# Mutating a nanobody against holo-[acyl-carrier-protein] synthase

Holo-[acyl-carrier-protein] synthase is a bacterial enzyme that attaches a phosphopantetheine arm to acyl carrier protein.

Target sequence: MVGIDIVDISRIGDVVKKYGDKFLSRVFTQQELEYAGKKRRMYESLAGRFAAKEAFIKAYGKRVGWREIEIIQRGGKPSIQCRGRLYEDVSISHERAYAVAVVMIGKGE

The site on the target is mostly helical. It mixes hydrophobic residues (Val16, Leu24, Leu33, Met42, Tyr43) with charged ones (Lys17, Asp21, Glu34), and includes a helix end at Gly37 and Lys38 that leads into a loop at Lys39 and Arg40.

The starting binder is a 113-residue nanobody: EVQLVESGGGVVQPGGSLRLSCVASRITSKITVGAWYRQTPGNQRDWLATIIGKRVTTYADSVKGRFTVSRDNAKNTVYLQMNSLRPEDTALYYCRDRDGDYWGQGTLVTVSS

Predicted complex (target, then binder):
Amino acid sequence: MVGIDIVDISRIGDVVKKYGDKFLSRVFTQQELEYAGKKRRMYESLAGRFAAKEAFIKAYGKRVGWREIEIIQRGGKPSIQCRGRLYEDVSISHERAYAVAVVMIGKGE
Amino acid sequence: EVQLVESGGGVVQPGGSLRLSCVASRITSKITVGAWYRQTPGNQRDWLATIIGKRVTTYADSVKGRFTVSRDNAKNTVYLQMNSLRPEDTALYYCRDRDGDYWGQGTLVTVSS
């Protein structure tokens, strides 16, 4: 299964301004927020992770919570940890105002 | 025009403490993500600490354990508590709202015996 999502980076900023901790703690893990807080372009990093979670949900095909999906960095490459499994077929890219993510999940769920 | 206002700088001896404050000049300019930087003459601004929401904090290695960032939502204010100050902490300290392009004017911290 293949999932793709695109996110307007400024929209992430707007949602954070409006909802603050409610949005951040509902969607992102502590480690994801700490990683993003170190980045010069923090909302770009958050938007990429949001897009990756959306792409994963589309590819996964089962009910899953936002914080059950964790984007992790290994050697500069993103992967997804979810329910004790590691999914390595993940790509995240940014262009100016947008972040895009693609996730591929093999057959067998 | 929106400005961030830093305050709390001053002269302190090594080992001392200061608390810096950062507040937005307009109520509609809520600080959503607060970040602290410092700058010495001839150098770029160095990132020190970021607070996201109320609880998520991250620090540069150079200040971890000595500096603490916090916020008071009722006052729309972000704080930087600086402990165990050293002469190399002497700099102009800036706050920034990472949500926008706003910088404060800076507050000077001088650590000298």

Numbering is sequential along each chain, with no antibody scheme applied. Each round mutates the baseline, meaning the best design so far. All structures and binding outcomes here are computer predictions, not measurements.

## Round 1: Thr58Tyr and Arg98Lys

What happens with an aromatic ring in the binder's CDR2 loop and a slimmer positive side chain in CDR3?

Result: The pair comes out behind in the prediction. In the baseline, Thr58 rests against the target's Gly37 and Lys38, while Arg98 hydrogen-bonds to the target backbone at Lys39 and Arg40. The variant cannot be placed reliably, so the cause is unclear.

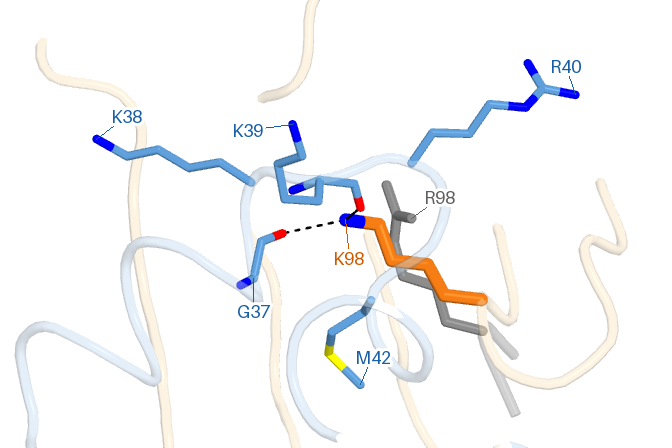
Arg98Lys near target residues Gly37 to Arg40 and Met42, with the old side chain gray, the new one orange and the target blue. Only one of the repeated predictions is pictured each time, with dashes for its possible hydrogen bonds; the discussion ignores those that don't recur across predictions.

## Round 2: Val56Thr and Arg98Lys

What if the same lysine comes with a new hydroxyl in CDR2?

Result: Predicted affinity is higher, and both mutations enter the baseline. Val56 lies against the target's Leu33. The similarly shaped threonine keeps that contact, reaches target Leu24, and hydrogen-bonds to target Asp21 through both backbone and side chain. Lys98 bonds to the target backbone at Gly37 and Lys39, instead of Lys39 and Arg40.

Nearby, the binder's Arg55 and Thr57 gain backbone bonds to target Asp21 and Gln30, respectively, while Thr58 leaves target Lys38. The richer bonding plausibly helps, though neither mutation can be credited alone.

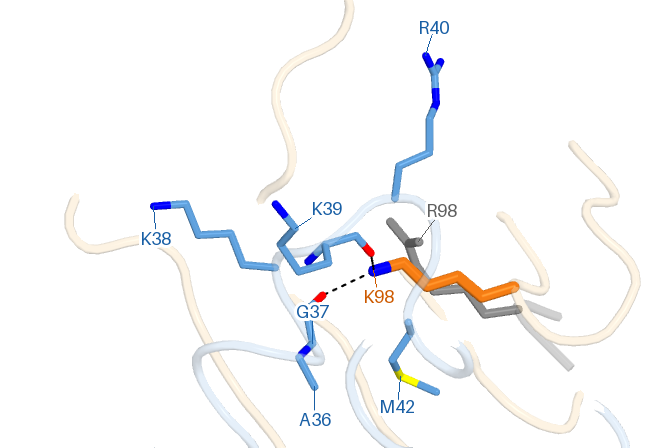
Arg98Lys beside target residues Ala36 to Arg40 and Met42.

## Round 3: Thr32Gly and Lys54Thr

How does the binder respond to losing a CDR1 side chain and shortening one in CDR2?

Result: The combination is predicted to weaken binding. Thr54 keeps lysine's backbone bond to target Asp21 and adds a side-chain bond, but Gly32 gives up threonine's contact with target Lys17. That loss, or glycine's flexibility, may outweigh the new bond.

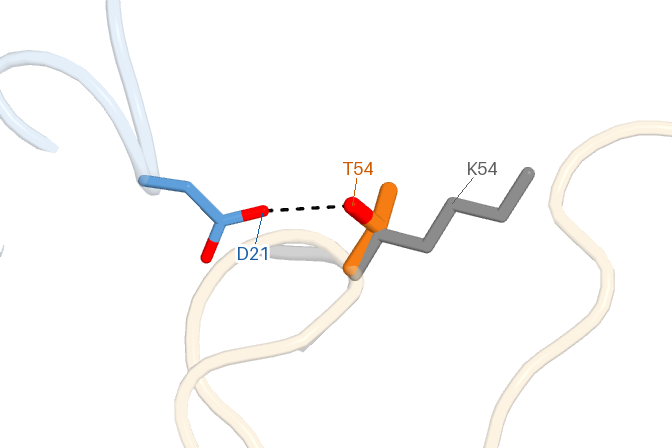
Lys54Thr next to the target's Asp21.

## Round 4: Thr58Val

Does it matter if a methyl replaces this CDR2 hydroxyl?

Result: The mutation is predicted to be beneficial and is carried forward. Thr58 contacts the target's Glu34, whereas valine also nestles against its Leu33 and Gly37. A compact nonpolar side chain seems to fit this helix face more snugly.

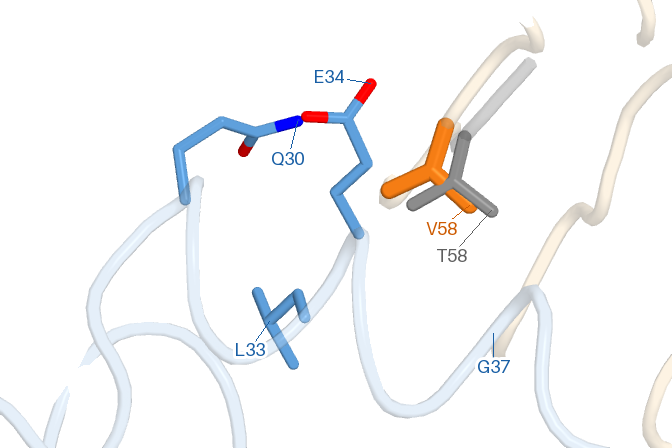
Thr58Val with target residues Gln30, Leu33, Glu34 and Gly37.

## Round 5: Thr50Asp and Lys98Asp

What do aspartates in CDR2 and CDR3 do opposite the target's helix end?

Result: Predicted affinity is far lower. In the baseline, Thr50 hydrogen-bonds to the target backbone at Gly37, and Lys98 does so at Gly37 and Lys39. The variant has no trustworthy pose, but the carbonyl oxygens exposed at a helix end would likely make poor partners for negative charges.

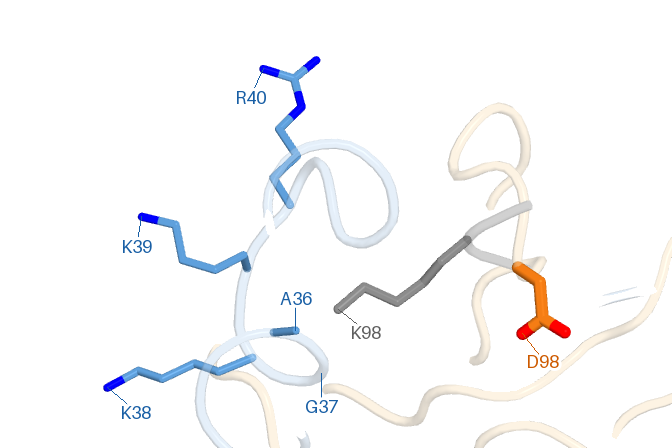
Lys98Asp, overlaid on the baseline pose, with target residues Ala36 to Arg40.

## Round 6: Tyr59Trp

How does a larger aromatic ring fare at this CDR2 position?

Result: Tryptophan is predicted to be harmful. Neither residue touches the target consistently, so the contacts do not explain the outcome.

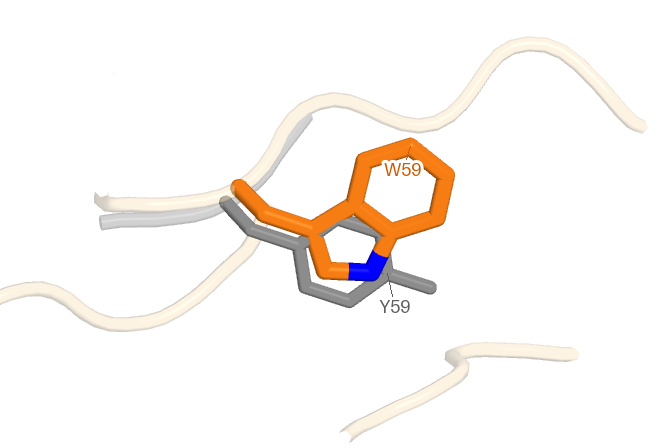
Tyr59Trp, with no target residue near enough to draw.

## Round 7: Thr50Asn

What about a neutral amide at position 50 in CDR2?

Result: This variant falls behind in the prediction. Asparagine still hydrogen-bonds to the backbone of target Gly37 but loses threonine's packing there. Glycine leaves the target's main chain exposed, and branched threonine may cover it better.

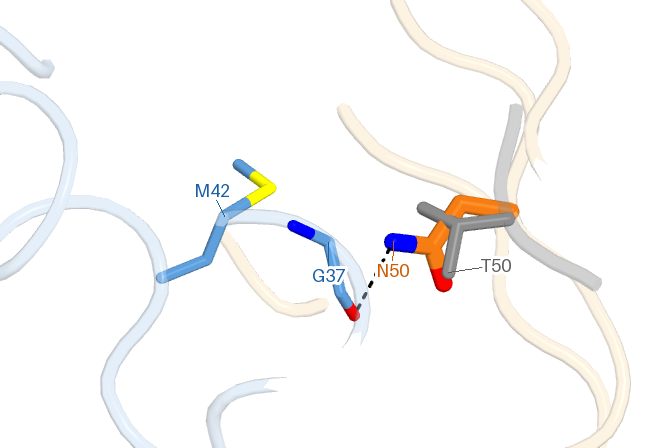
Thr50Asn near the target's Gly37 and Met42.

## Round 8: Arg55Tyr

What follows from trading a CDR2 positive charge for a ring?

Result: The swap is predicted to be neutral, and the baseline keeps arginine. Tyrosine retains the backbone bond to target Asp21 and also leans against that residue. A main-chain bond probably depends little on the side chain.

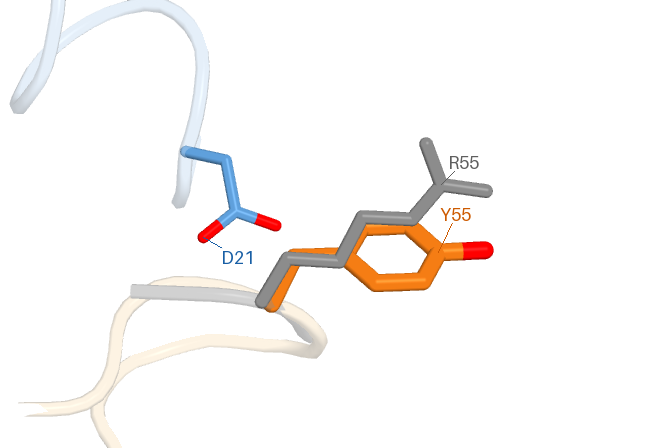
Arg55Tyr alongside the target's Asp21.

## Round 9: Thr32Ile and Gly53Leu

How does the site receive extra hydrophobic bulk in CDR1 and CDR2?

Result: Predicted affinity is lower. Ile32 touches target Lys17, just as threonine does. Gly53 only grazes target Asp21, while Leu53 reaches the target's Val16 and Gly20. These contacts offer no clear reason for the decline, although leucine might strain the loop.

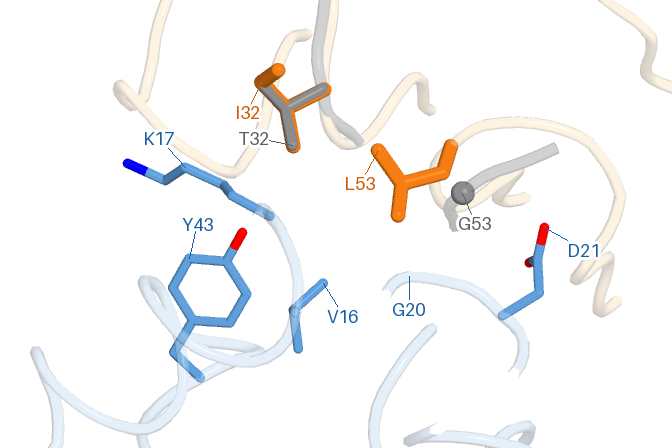
Gly53Leu and Thr32Ile with target residues Val16, Lys17, Gly20, Asp21 and Tyr43.

## Round 10: Ile52Val and Asp99Ser

What is the effect of trimming a CDR2 side chain and removing a CDR3 charge?

Result: Together they are predicted to weaken binding greatly. Like isoleucine, Val52 contacts the target's Leu24 and Met42. Ser99 stays against target Tyr43 but loses aspartate's hydrogen bond to it, along with the salt bridge to target Lys17. Those polar losses are the likelier cause, though valine may contribute.

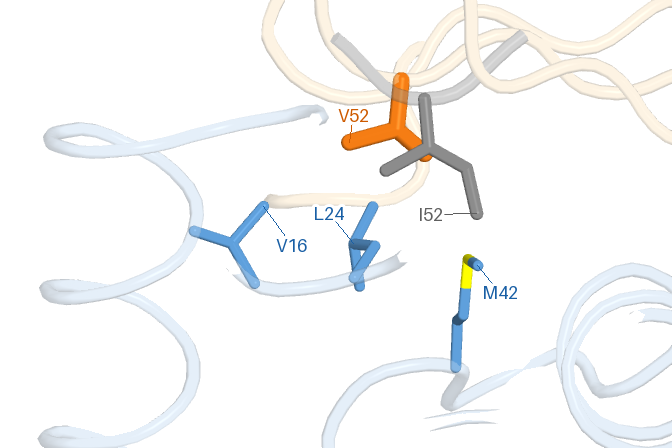
Ile52Val among the target's Val16, Leu24 and Met42.

## Round 11: Thr56Ser and Tyr59Glu

What if CDR2 sheds a methyl and exchanges a ring for an acid?

Result: The variant lands far behind in the prediction. Ser56 keeps the backbone bond to target Asp21, but loses threonine's side-chain bond there and its contact with target Leu24. The binder's Thr57 also loses its bond to target Gln30. Glu59 brushes target Glu34, whereas tyrosine makes no lasting contact. Threonine's methyl may hold its hydroxyl in position, though the added acid could also be at fault.

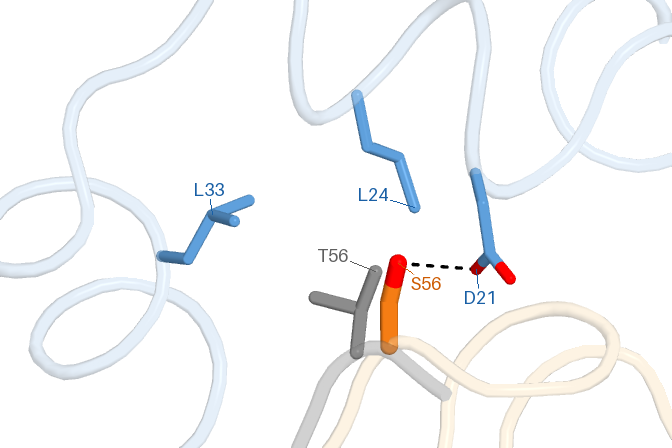
Thr56Ser with the target's Asp21, Leu24 and Leu33.

## Round 12: Ile52Val and Gly53Lys

How does valine at 52 behave with a lysine next door in CDR2?

Result: The pair is predicted to be strongly deleterious. In the baseline, Ile52 sits against the target's Leu24 and Met42, and Gly53 skims its Asp21. No dependable pose emerges for comparison. Both variants carrying Val52 suffer large predicted losses, but neither isolates it.

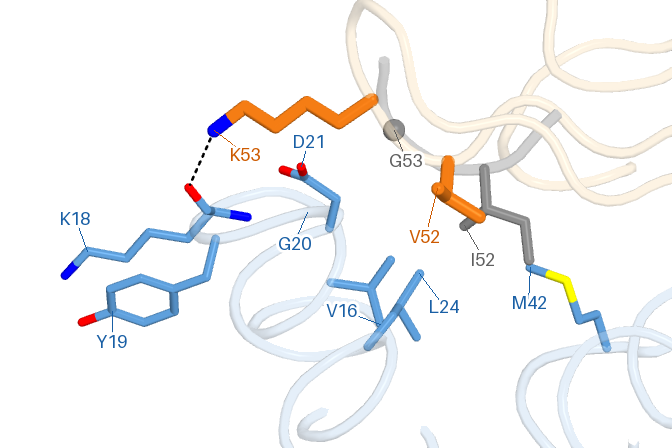
Ile52Val and Gly53Lys near target residues including Val16, Gly20, Asp21, Leu24 and Met42.

## Round 13: Lys54Arg and Thr57Ser

Do two conservative CDR2 swaps make a difference?

Result: Predicted affinity is about the same, so the baseline stands. Arg54 preserves the backbone bond to target Asp21, while Ser57 loses the one to target Gln30. Elsewhere, Ile52 gains target Leu33, Thr32 leaves target Lys17, and Asp99 loses its hydrogen bond to target Tyr43. These shifts may be minor or may cancel out.

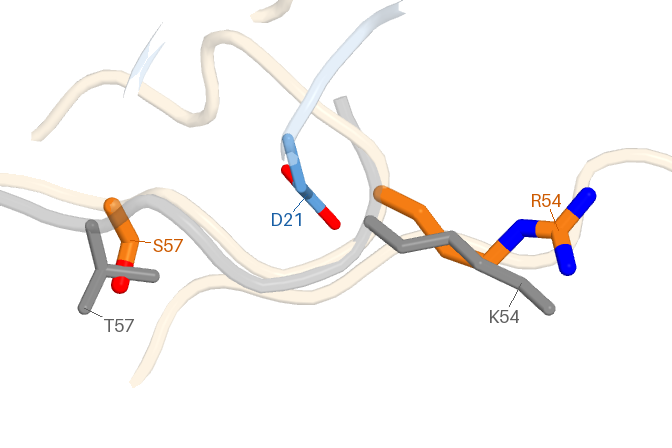
Lys54Arg and Thr57Ser, shown with the target's Asp21.

## Round 14: Lys54Arg and Arg55Lys

What happens when CDR2's neighboring lysine and arginine trade places?

Result: The exchange is predicted to be harmless, but it is not adopted. Both positions keep their charge and their backbone bonds to target Asp21, consistent with the main chain doing the work.

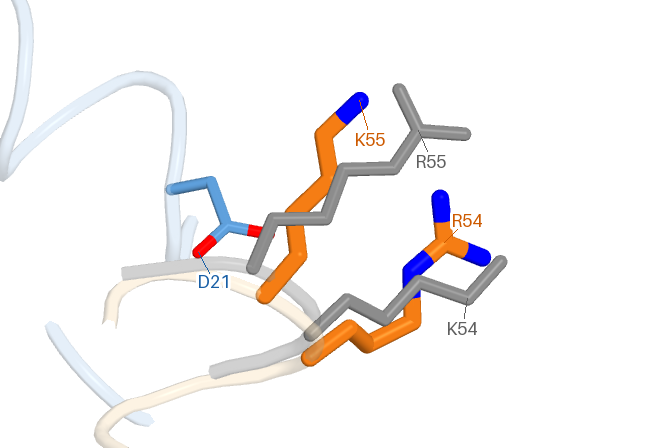
Lys54Arg and Arg55Lys beside the target's Asp21.

## Round 15: Lys98Leu

How does a hydrophobic residue compare at this CDR3 position?

Result: Leucine is predicted to weaken binding. It finds the target's Met42, but its side chain cannot make lysine's hydrogen bonds to the target backbone at Gly37 and Lys39. The new packing apparently fails to compensate.

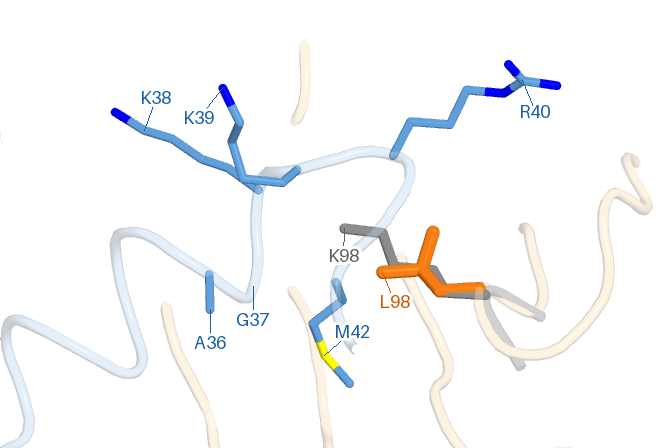
Lys98Leu with target residues Ala36 to Arg40 and Met42.

## Round 16: Arg55Val

What does a short, branched side chain do at position 55 in CDR2?

Result: Valine comes out roughly level in the prediction, and arginine stays. The backbone bond to target Asp21 persists, with some added packing there. Even beside this acid, a positive charge at 55 appears dispensable.

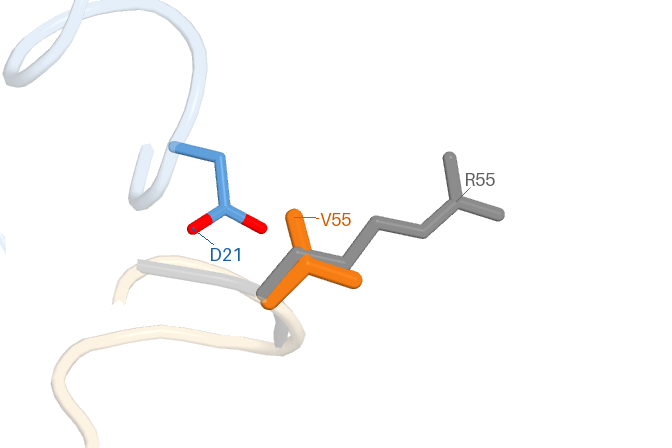
Arg55Val next to the target's Asp21.

## Round 17: Gly53Ala and Lys54Glu

What comes of adding a methyl and reversing the adjacent charge in CDR2?

Result: The pair is predicted to strengthen binding and joins the baseline. Where glycine hardly reaches the target, Ala53 settles against its Gly20 and Asp21. Glu54 loses lysine's backbone bond to target Asp21 and brings a like charge close to it. Ile52 gains target Leu33, while Thr32's contact with target Lys17 and Asp99's hydrogen bond to target Tyr43 disappear.

Better packing may outweigh the repulsion, but the two mutations are not tested separately.

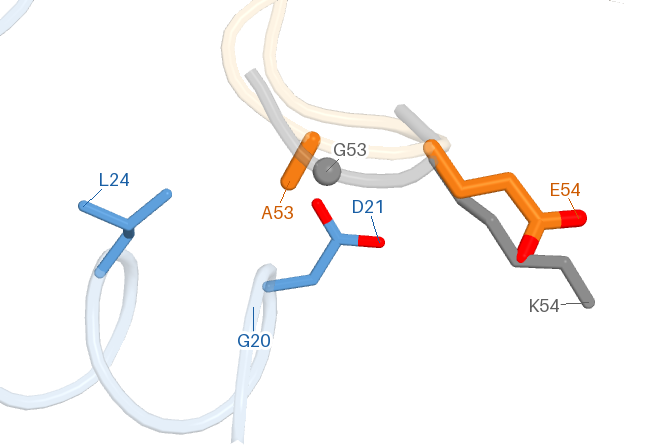
Gly53Ala and Lys54Glu with the target's Gly20, Asp21 and Leu24.

## Round 18: Arg55Tyr

How does tyrosine fare now that its CDR2 neighbors have changed?

Result: Predicted affinity is again essentially unchanged, and the baseline holds. Tyr55 keeps the backbone bond to target Asp21 and adds packing there. The binder's Thr57 loses its bond to target Gln30, at little apparent cost.

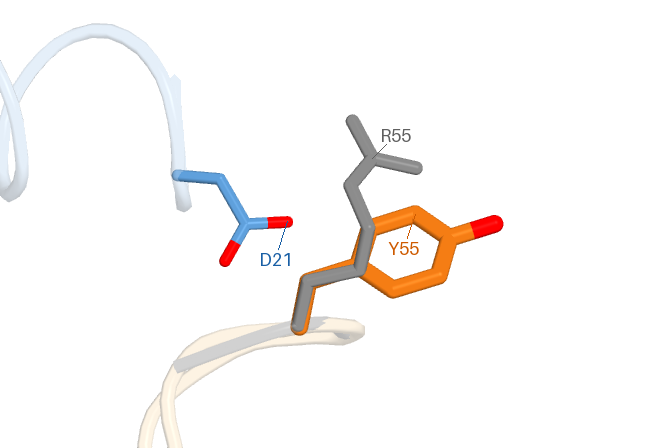
Arg55Tyr, drawn with the target's Asp21.

## Round 19: Lys98Asp

What does this CDR3 charge reversal do by itself?

Result: It is predicted to be highly deleterious. Asp98 touches target Met42 but forfeits the bonds to the target backbone at Gly37 and Lys39. Other contacts shift too: Thr32 and Val33 pick up target Lys17 and Tyr43, respectively, Glu54 is no longer close to target Asp21, and Thr57 loses its bond to target Gln30. Like leucine, aspartate has no side-chain hydrogen-bond donor, and its charge may also repel the carbonyls.

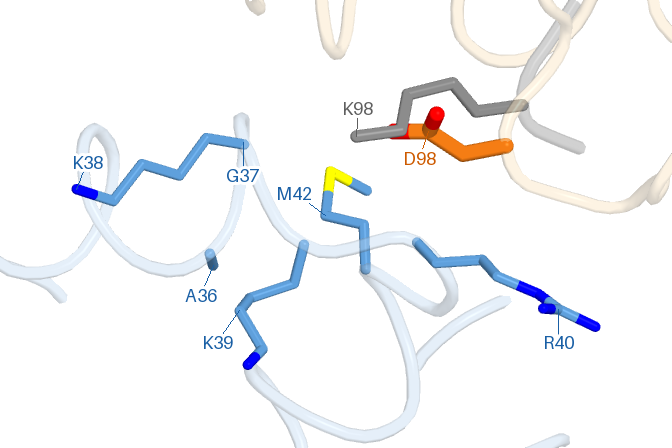
Lys98Asp near target residues Ala36 to Arg40 and Met42.

## The final design

The best design is the one from round 17, carrying Gly53Ala, Lys54Glu, Val56Thr, Thr58Val and Arg98Lys. It comes out far ahead of the starting nanobody in the prediction, with a confidently modelled interface.

Final sequence: EVQLVESGGGVVQPGGSLRLSCVASRITSKITVGAWYRQTPGNQRDWLATIIAERTTVYADSVKGRFTVSRDNAKNTVYLQMNSLRPEDTALYYCRDKDGDYWGQGTLVTVSS

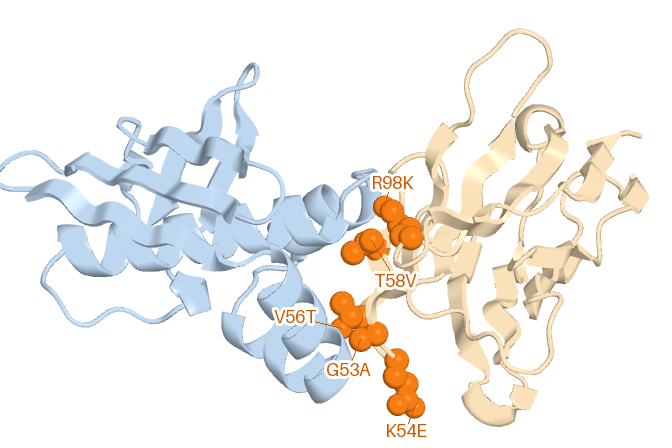
The final complex, with the target pale blue, the binder pale orange and the mutated side chains as orange spheres.

## What this target wants from a binder

The predictions favor a CDR2 of compact, close-fitting side chains. Ile52 covers the target's Leu24, Leu33 and Met42, Val58 meets its Leu33 and Glu34, and Ala53 fits against its Gly20 and Asp21. Threonine suits positions 50 and 56, where it combines packing with hydrogen bonds to target Gly37 and Asp21, respectively. Position 55 bonds through its backbone and tolerates every side chain tried.

In CDR3, they favor a long, positive hydrogen-bond donor at 98, facing the target's helix end, and probably an acid at 99 to pair with target Lys17. The binder's Val33, Trp47 and Lys64 also make contacts, the last a salt bridge to target Glu34, though no round probes them.

The predictions argue against aspartate or leucine at 98, asparagine at 50 and tryptophan at 59. Less certainly, because the evidence comes from paired mutations, they also discourage shrinking 52 or 56, putting an acid at 50, or placing a large residue at 53 or 58.